Q: The target is a peptidase S24/S26A/S26B/S26C domain-containing protein from an unclassified Variovorax.

Target sequence: MEGAMNYPISMFRVIDASMTSPDSEAQYSFPEGTVLLVDPNRSVDPGDFVIAKDVDTQQATFKRLAYDGGRWYLRPLNPNFKTVEIDDPKLRIIGRVTEYQCVGRL

Starting minibinder: MKEELEKLLEELKEYKKTKKFKAYRKFIWKVGLVLFNVLEEIGLAKKNGDVYIYIFNGSLDDASDEEKQEFLDYLEEEVKELIKKV

A: Every structure and binding change here is computed rather than measured.

Q: What does L33V + K47Q do to the binder? L33, in its second helix, rests against target V35, and loop residue K47 against target I15.

A: Predicted binding is weaker, and the starting design stays. The model cannot place the new binder reliably, so its contacts are unknown. Both side chains shorten and may reach their hydrophobic partners less well.

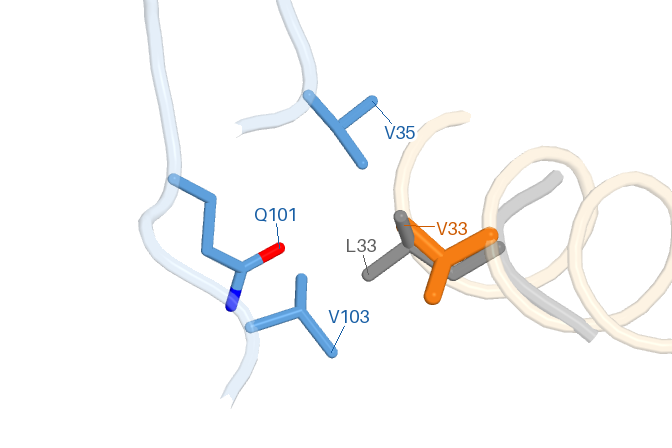
L33V near target V35, Q101 and V103, with the old side chain gray, the new one orange and target residues blue. Throughout, dashed lines are the polar contacts of just the one model drawn; the text follows the consensus of the predictions, so the two can differ.

Q: What about R25V + F36Y in that helix? R25 forms a salt bridge with target E99, and F36 lies against target M11, F12 and R13.

A: The calculation disfavors the pair and gives no dependable pose. Valine cannot make the salt bridge, and tyrosine brings a hydroxyl to a largely nonpolar contact; either could be responsible.

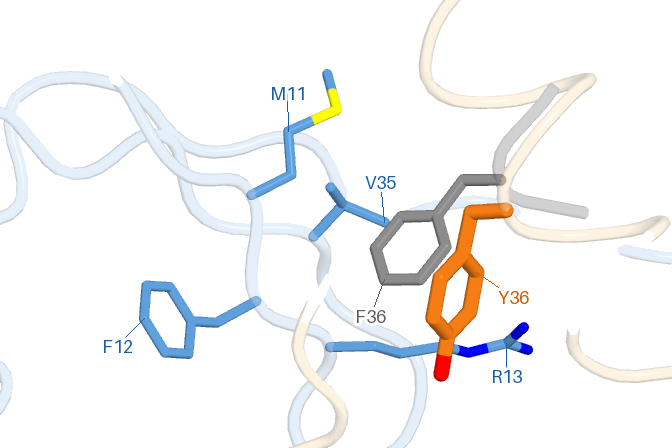
F36Y with target M11, F12, R13 and V35.

Q: And D50N + I55G? Loop residue D50 hydrogen-bonds to target I15, A60, T61 and F62 and pairs with K63, close to the target's like-charged D16. I55, in the binder's strand, touches target P8.

A: Predicted binding is essentially unchanged, so the starting design stays. N50 only grazes target A60, and G55 target I9. Binder F56 leaves target M11 but, with binder F71, reaches target Y7, while binder F36 meets target V35. These gains may offset the losses.

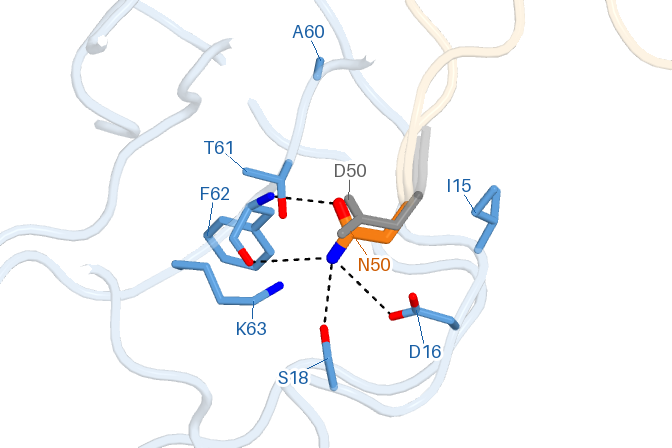
D50N with target I15, D16, A60, T61, F62 and K63.

Q: How does W29Y + N37T fare in the second helix? W29 contacts target M11, V35, L37, E99, Y100 and Q101 and hydrogen-bonds to E99. N37 hydrogen-bonds to target R13 and R105.

A: Predicted affinity is lower, and the binder's placement is uncertain. Tyrosine may cover less of that broad patch, and threonine may fall short of the arginines.

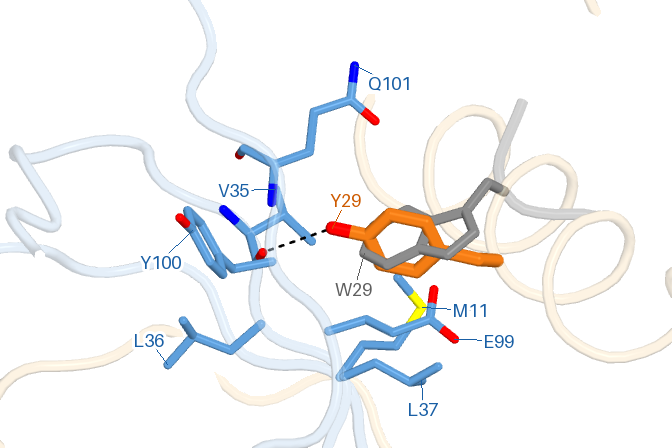
W29Y with target M11, V35, L37, E99, Y100 and Q101.

Q: What happens with L33A + G58K? L33 touches target V35, while loop residue G58 just brushes target I9.

A: Predicted binding is reduced, with no trustworthy pose. Alanine, like valine earlier, may leave a gap beside target V35, but losing glycine's flexibility could also strain the loop.

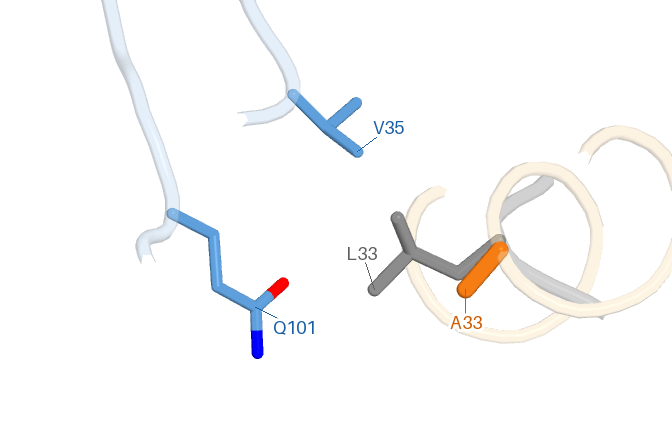
L33A with target V35 and Q101.

Q: What about I53E + L60I? Strand residue I53 lies against target F12, and loop residue L60 against target I9 and L37.

A: Predicted affinity is much higher, making this the best design so far, and both substitutions carry forward. E53 and I60 keep the same partners, so the contacts don't explain the gain. Isoleucine's branching may fit the hydrophobic patch better, but neither substitution can be credited alone.

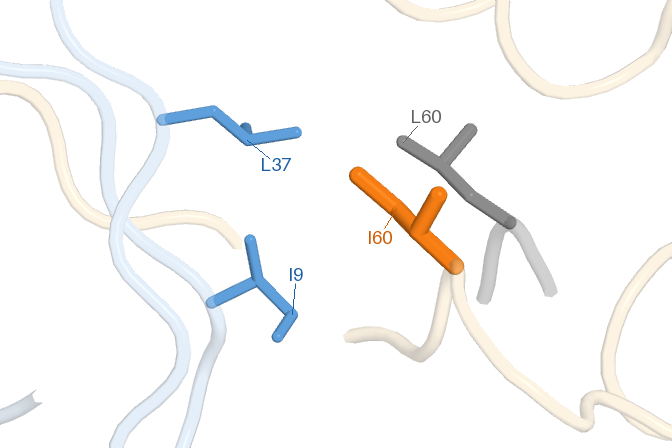
L60I with target I9 and L37.

Q: On that design, what does F56M + N57R do? Just past the strand, F56 touches target I9 and M11 and makes a backbone hydrogen bond to I9. N57 grazes target P8.

A: The calculation favors it, and it becomes the best design so far. M56 retains those contacts, and R57 still only grazes target P8. Flexible methionine might settle in more comfortably, though the contacts reveal no cause.

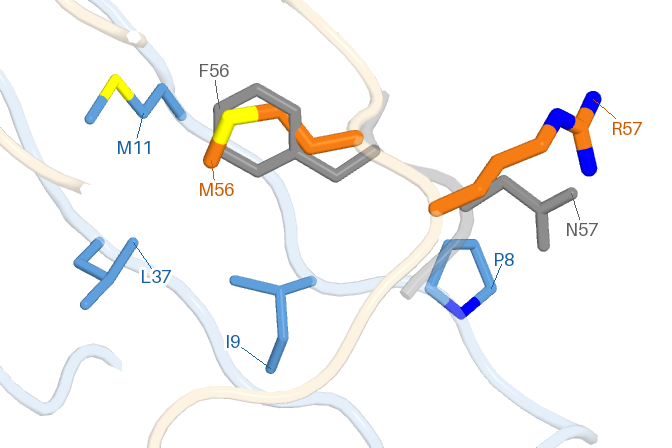
F56M + N57R with target P8, I9, M11 and L37.

Q: And E10K + W29F? E10, in the first helix, has no stable target contact; W29 spans the patch around target V35 and hydrogen-bonds to target E99.

A: Predicted binding is much weaker. K10 stays off the interface, while F29 keeps only target M11, L37 and Q101. Binder R25 also ends up near the like-charged target R42. The smaller ring, which lacks tryptophan's NH donor, is the likelier cause.

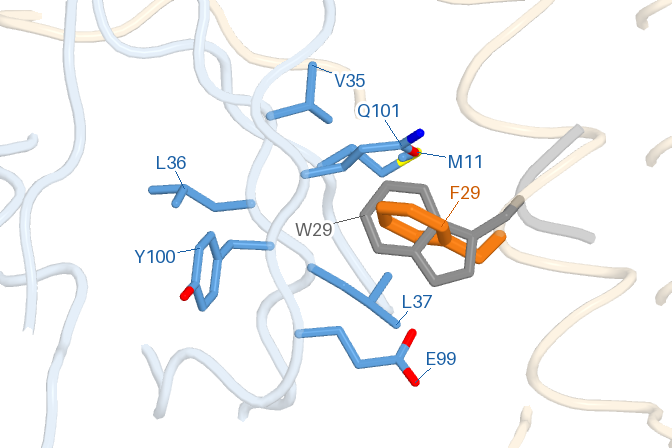
W29F with target M11, V35, L37, E99, Y100 and Q101.

Q: What does Y54W do alone? Strand residue Y54 hydrogen-bonds to target M11, backbone to backbone.

A: The calculation strongly disfavors it. W54 keeps that bond, and binder F36 gains target V35, so the contacts don't account for the drop. The bulkier ring may disturb how the strand sits within the binder.

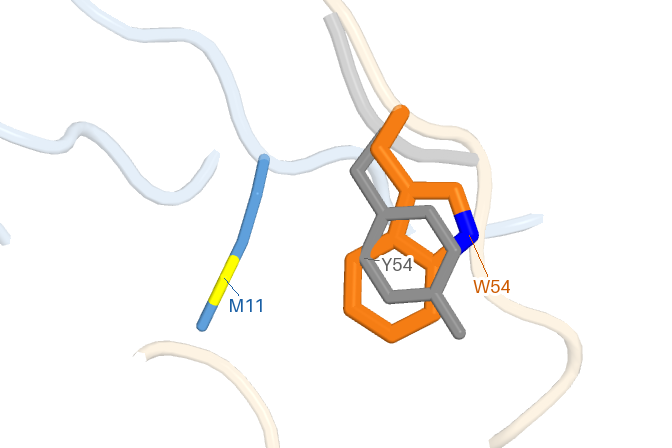
Y54W with target M11.

Q: How about D61Y? Loop residue D61 forms a salt bridge with target R42 but sits near the target's negative D39.

A: Predicted binding is improved, and Y61 joins the best design so far. It lies against target I9, L37, D39 and T98 and hydrogen-bonds to T98 and E99; binder N48 also gains target Q59. Extra nonpolar contact, hydrogen bonds and relief of charge repulsion probably outweigh the lost salt bridge.

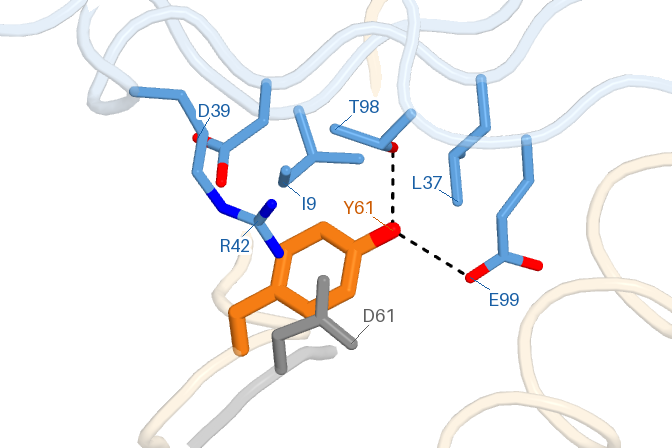
D61Y with target I9, L37, D39, R42, T98 and E99.

Q: What about V51N + D62N? Strand residue V51 touches target F12 and R13, while loop residue D62 has no lasting target contact.

A: Predicted affinity is lower. N51 keeps target F12 but loses R13, binder D50 presses against target D16, and N62 stays clear. Polar asparagine probably suits this spot less than valine, which also favors strands.

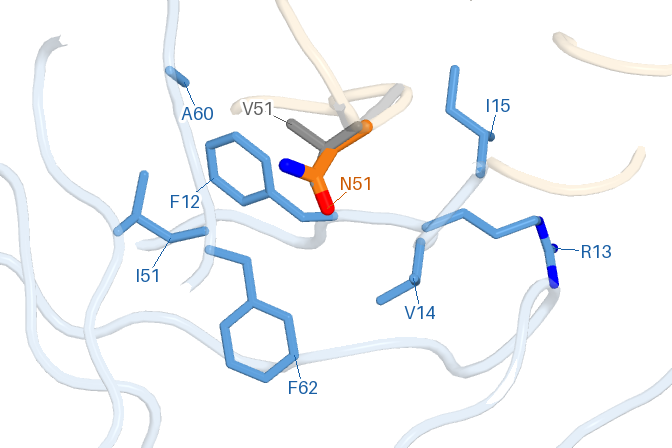
V51N with target F12, R13, V14 and I15.

Q: And N37M + V51N? N37 now hydrogen-bonds only to target R13, which V51 touches along with target F12.

A: Predicted binding is greatly reduced. The pose shifts, leaving both new residues with only glancing contacts. Binder Y24 gains target P8 and binder R25 gains target L37, but binder E40 loses contact with target R13, and binder N48 and D50 lose ties to target A60. Weakening two holds on target R13 together may let the binder slide.

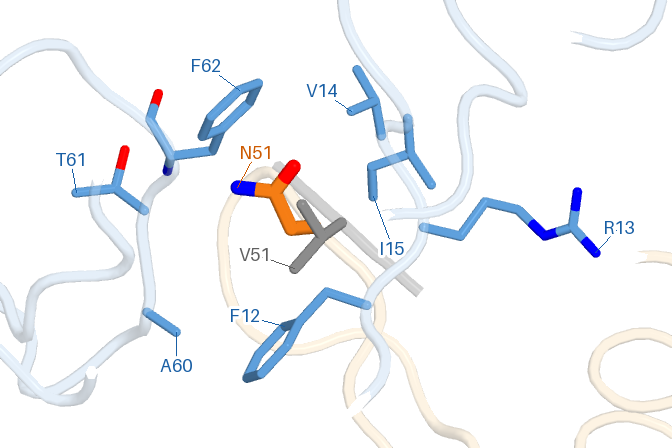
V51N with target F12, R13, I15, A60 and T61.

Q: What does W29F do by itself, given W29's broad contact and its hydrogen bond to target E99?

A: Predicted affinity is far lower. F29 loses that bond and target Y100, and binder R25 loses its salt bridge to target E99. This isolates tryptophan's value, which probably comes from both its area and its NH.

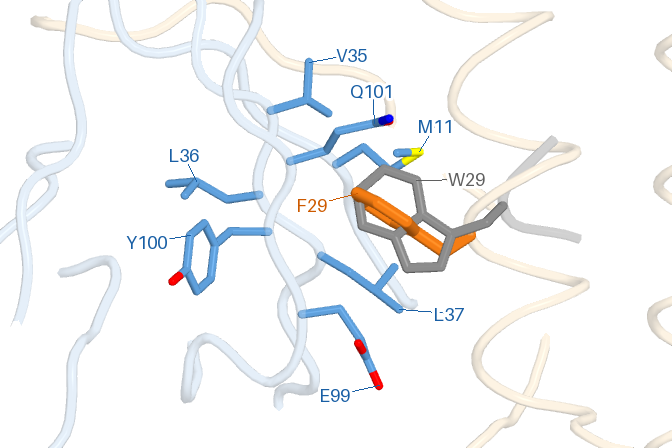
W29F with target M11, V35, L37, E99, Y100 and Q101.

Q: What about W29F + V51N, changing the residue bonded to target E99 and the one against target F12 and R13?

A: The pair is heavily disfavored by the calculation. F29 loses target E99, and N51 loses target R13. Binder D50 gives up packing with target T61 and its bond to target F62, and meets target D16. Both helix and strand appear to loosen.

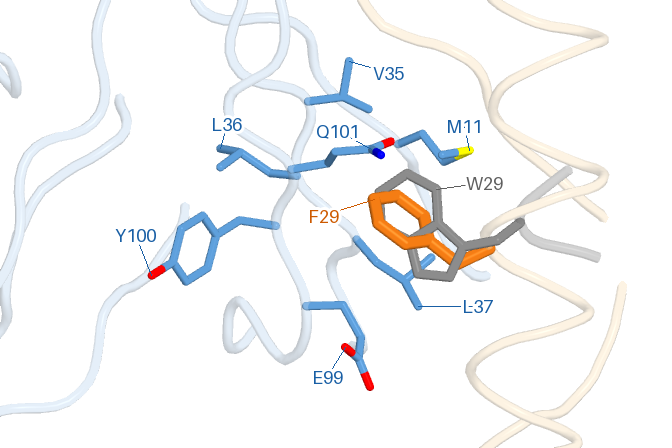
W29F with target M11, V35, L37, E99, Y100 and Q101.

Q: And T18S + Y54W? T18, in the first helix, makes no persistent target contact; Y54 has its backbone bond to target M11.

A: Predicted binding is weaker. S18 stays away, W54 keeps the bond, and binder M56 gains contact with target I9. Again the contacts offer no explanation, though tryptophan's bulk is a plausible one.

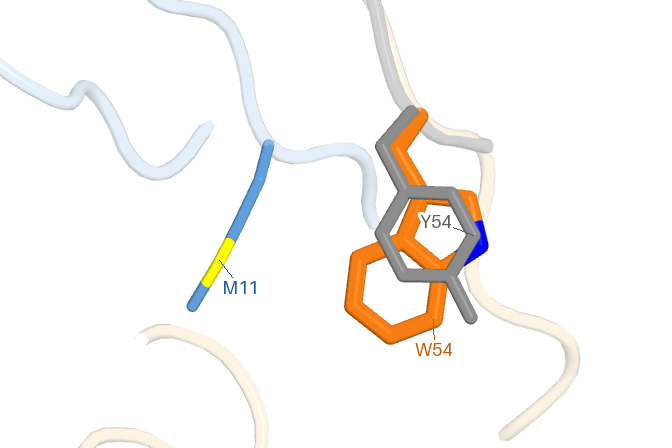
Y54W with target M11.

Q: What happens with W29F + Y54W? Both old residues meet target M11, and W29 also covers the patch from target V35 to Q101.

A: Predicted binding is much weaker. F29 loses target V35, Q101 and the hydrogen bond to E99. W54 keeps its backbone bond and now leans on target M11, but tryptophan here evidently cannot replace tryptophan in the helix.

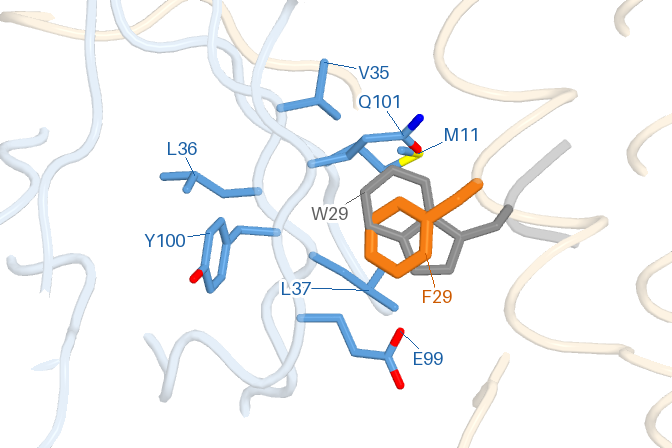
W29F with target M11, V35, L37, E99, Y100 and Q101.

Q: How does V51N fare alone, replacing the valine against target F12 and R13?

A: The calculation disfavors it. N51 keeps only target F12, and binder D50 again meets target D16. This substitution suffices for a loss, supporting the idea that the site prefers a nonpolar side chain.

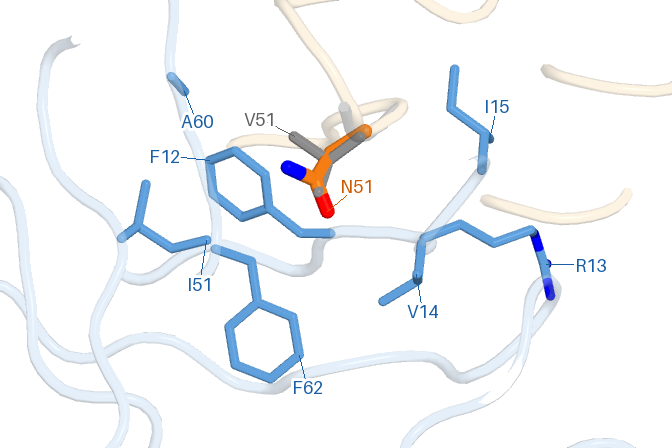
V51N with target F12, R13, V14 and I15.

Q: What about V51I + R57W? V51 touches target F12 and R13, and R57 skims target P8.

A: Predicted affinity is lower. Binder I51 keeps valine's partners and adds the target's I51 and A60, while W57 rests against target P8. Binder D50 meets target D16, as in several V51N designs. More contact need not help: either larger residue may crowd the interface.

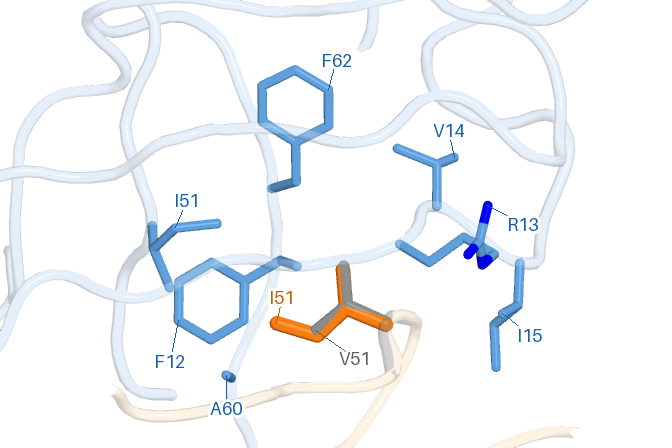
V51I with target F12, R13, I51 and A60.

Q: And D50Q + M56G? D50 bonds to target I15, A60, T61, F62 and K63. M56 touches target M11 and makes a backbone bond to target I9.

A: Predicted binding is sharply reduced. Q50 touches only target F12, and binder N48 loses its hydrogen bond to target A60. G56 keeps its backbone bond but loses target M11. Both ends of the strand probably loosen. Since the D50N design lost that network with little change, its loss alone may not explain this.

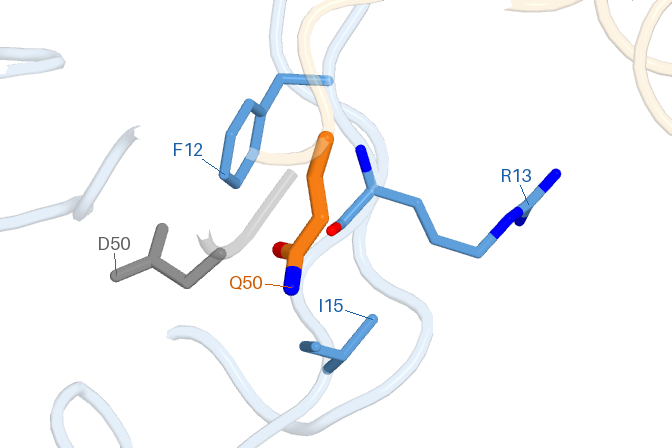
D50Q with target F12, R13 and I15, the old binder laid onto the new pose.

Q: Which design is best overall?

A: The one carrying I53E + L60I + F56M + N57R + D61Y. Its predicted binding is much stronger than the starting design's, and its interface is modelled with confidence.

Its sequence: MKEELEKLLEELKEYKKTKKFKAYRKFIWKVGLVLFNVLEEIGLAKKNGDVYEYIMRGSIYDASDEEKQEFLDYLEEEVKELIKKV

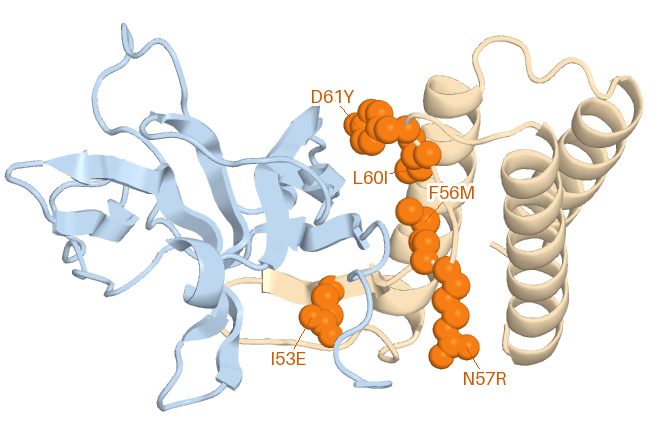
The whole final complex, with the target pale blue, the binder pale orange and side chains that differ from the start as orange spheres.

Q: What does this target want from a binder?

A: The predictions favor a strand paired with the target's backbone from I9 to I15, backed by a helix. On that helix, binder W29 matters most clearly, supplying a large ring and a hydrogen bond to target E99. On the strand, they favor compact, nonpolar valine at binder position 51 and tyrosine at 54. In the following loop, they favor tyrosine at 61, which covers target I9 and L37 and bonds to target T98 and E99.

Other preferences rest on paired substitutions and are less certain: hydrophobic binder L33, F36, M56 and I60, positive R25 facing target E99, and polar N37 facing target R13. Binder D50 is well connected, but may not be essential.

The predictions argue against a smaller ring at binder position 29, asparagine at 51 and tryptophan at 54, and against assuming that extra bulk or extra contacts will help.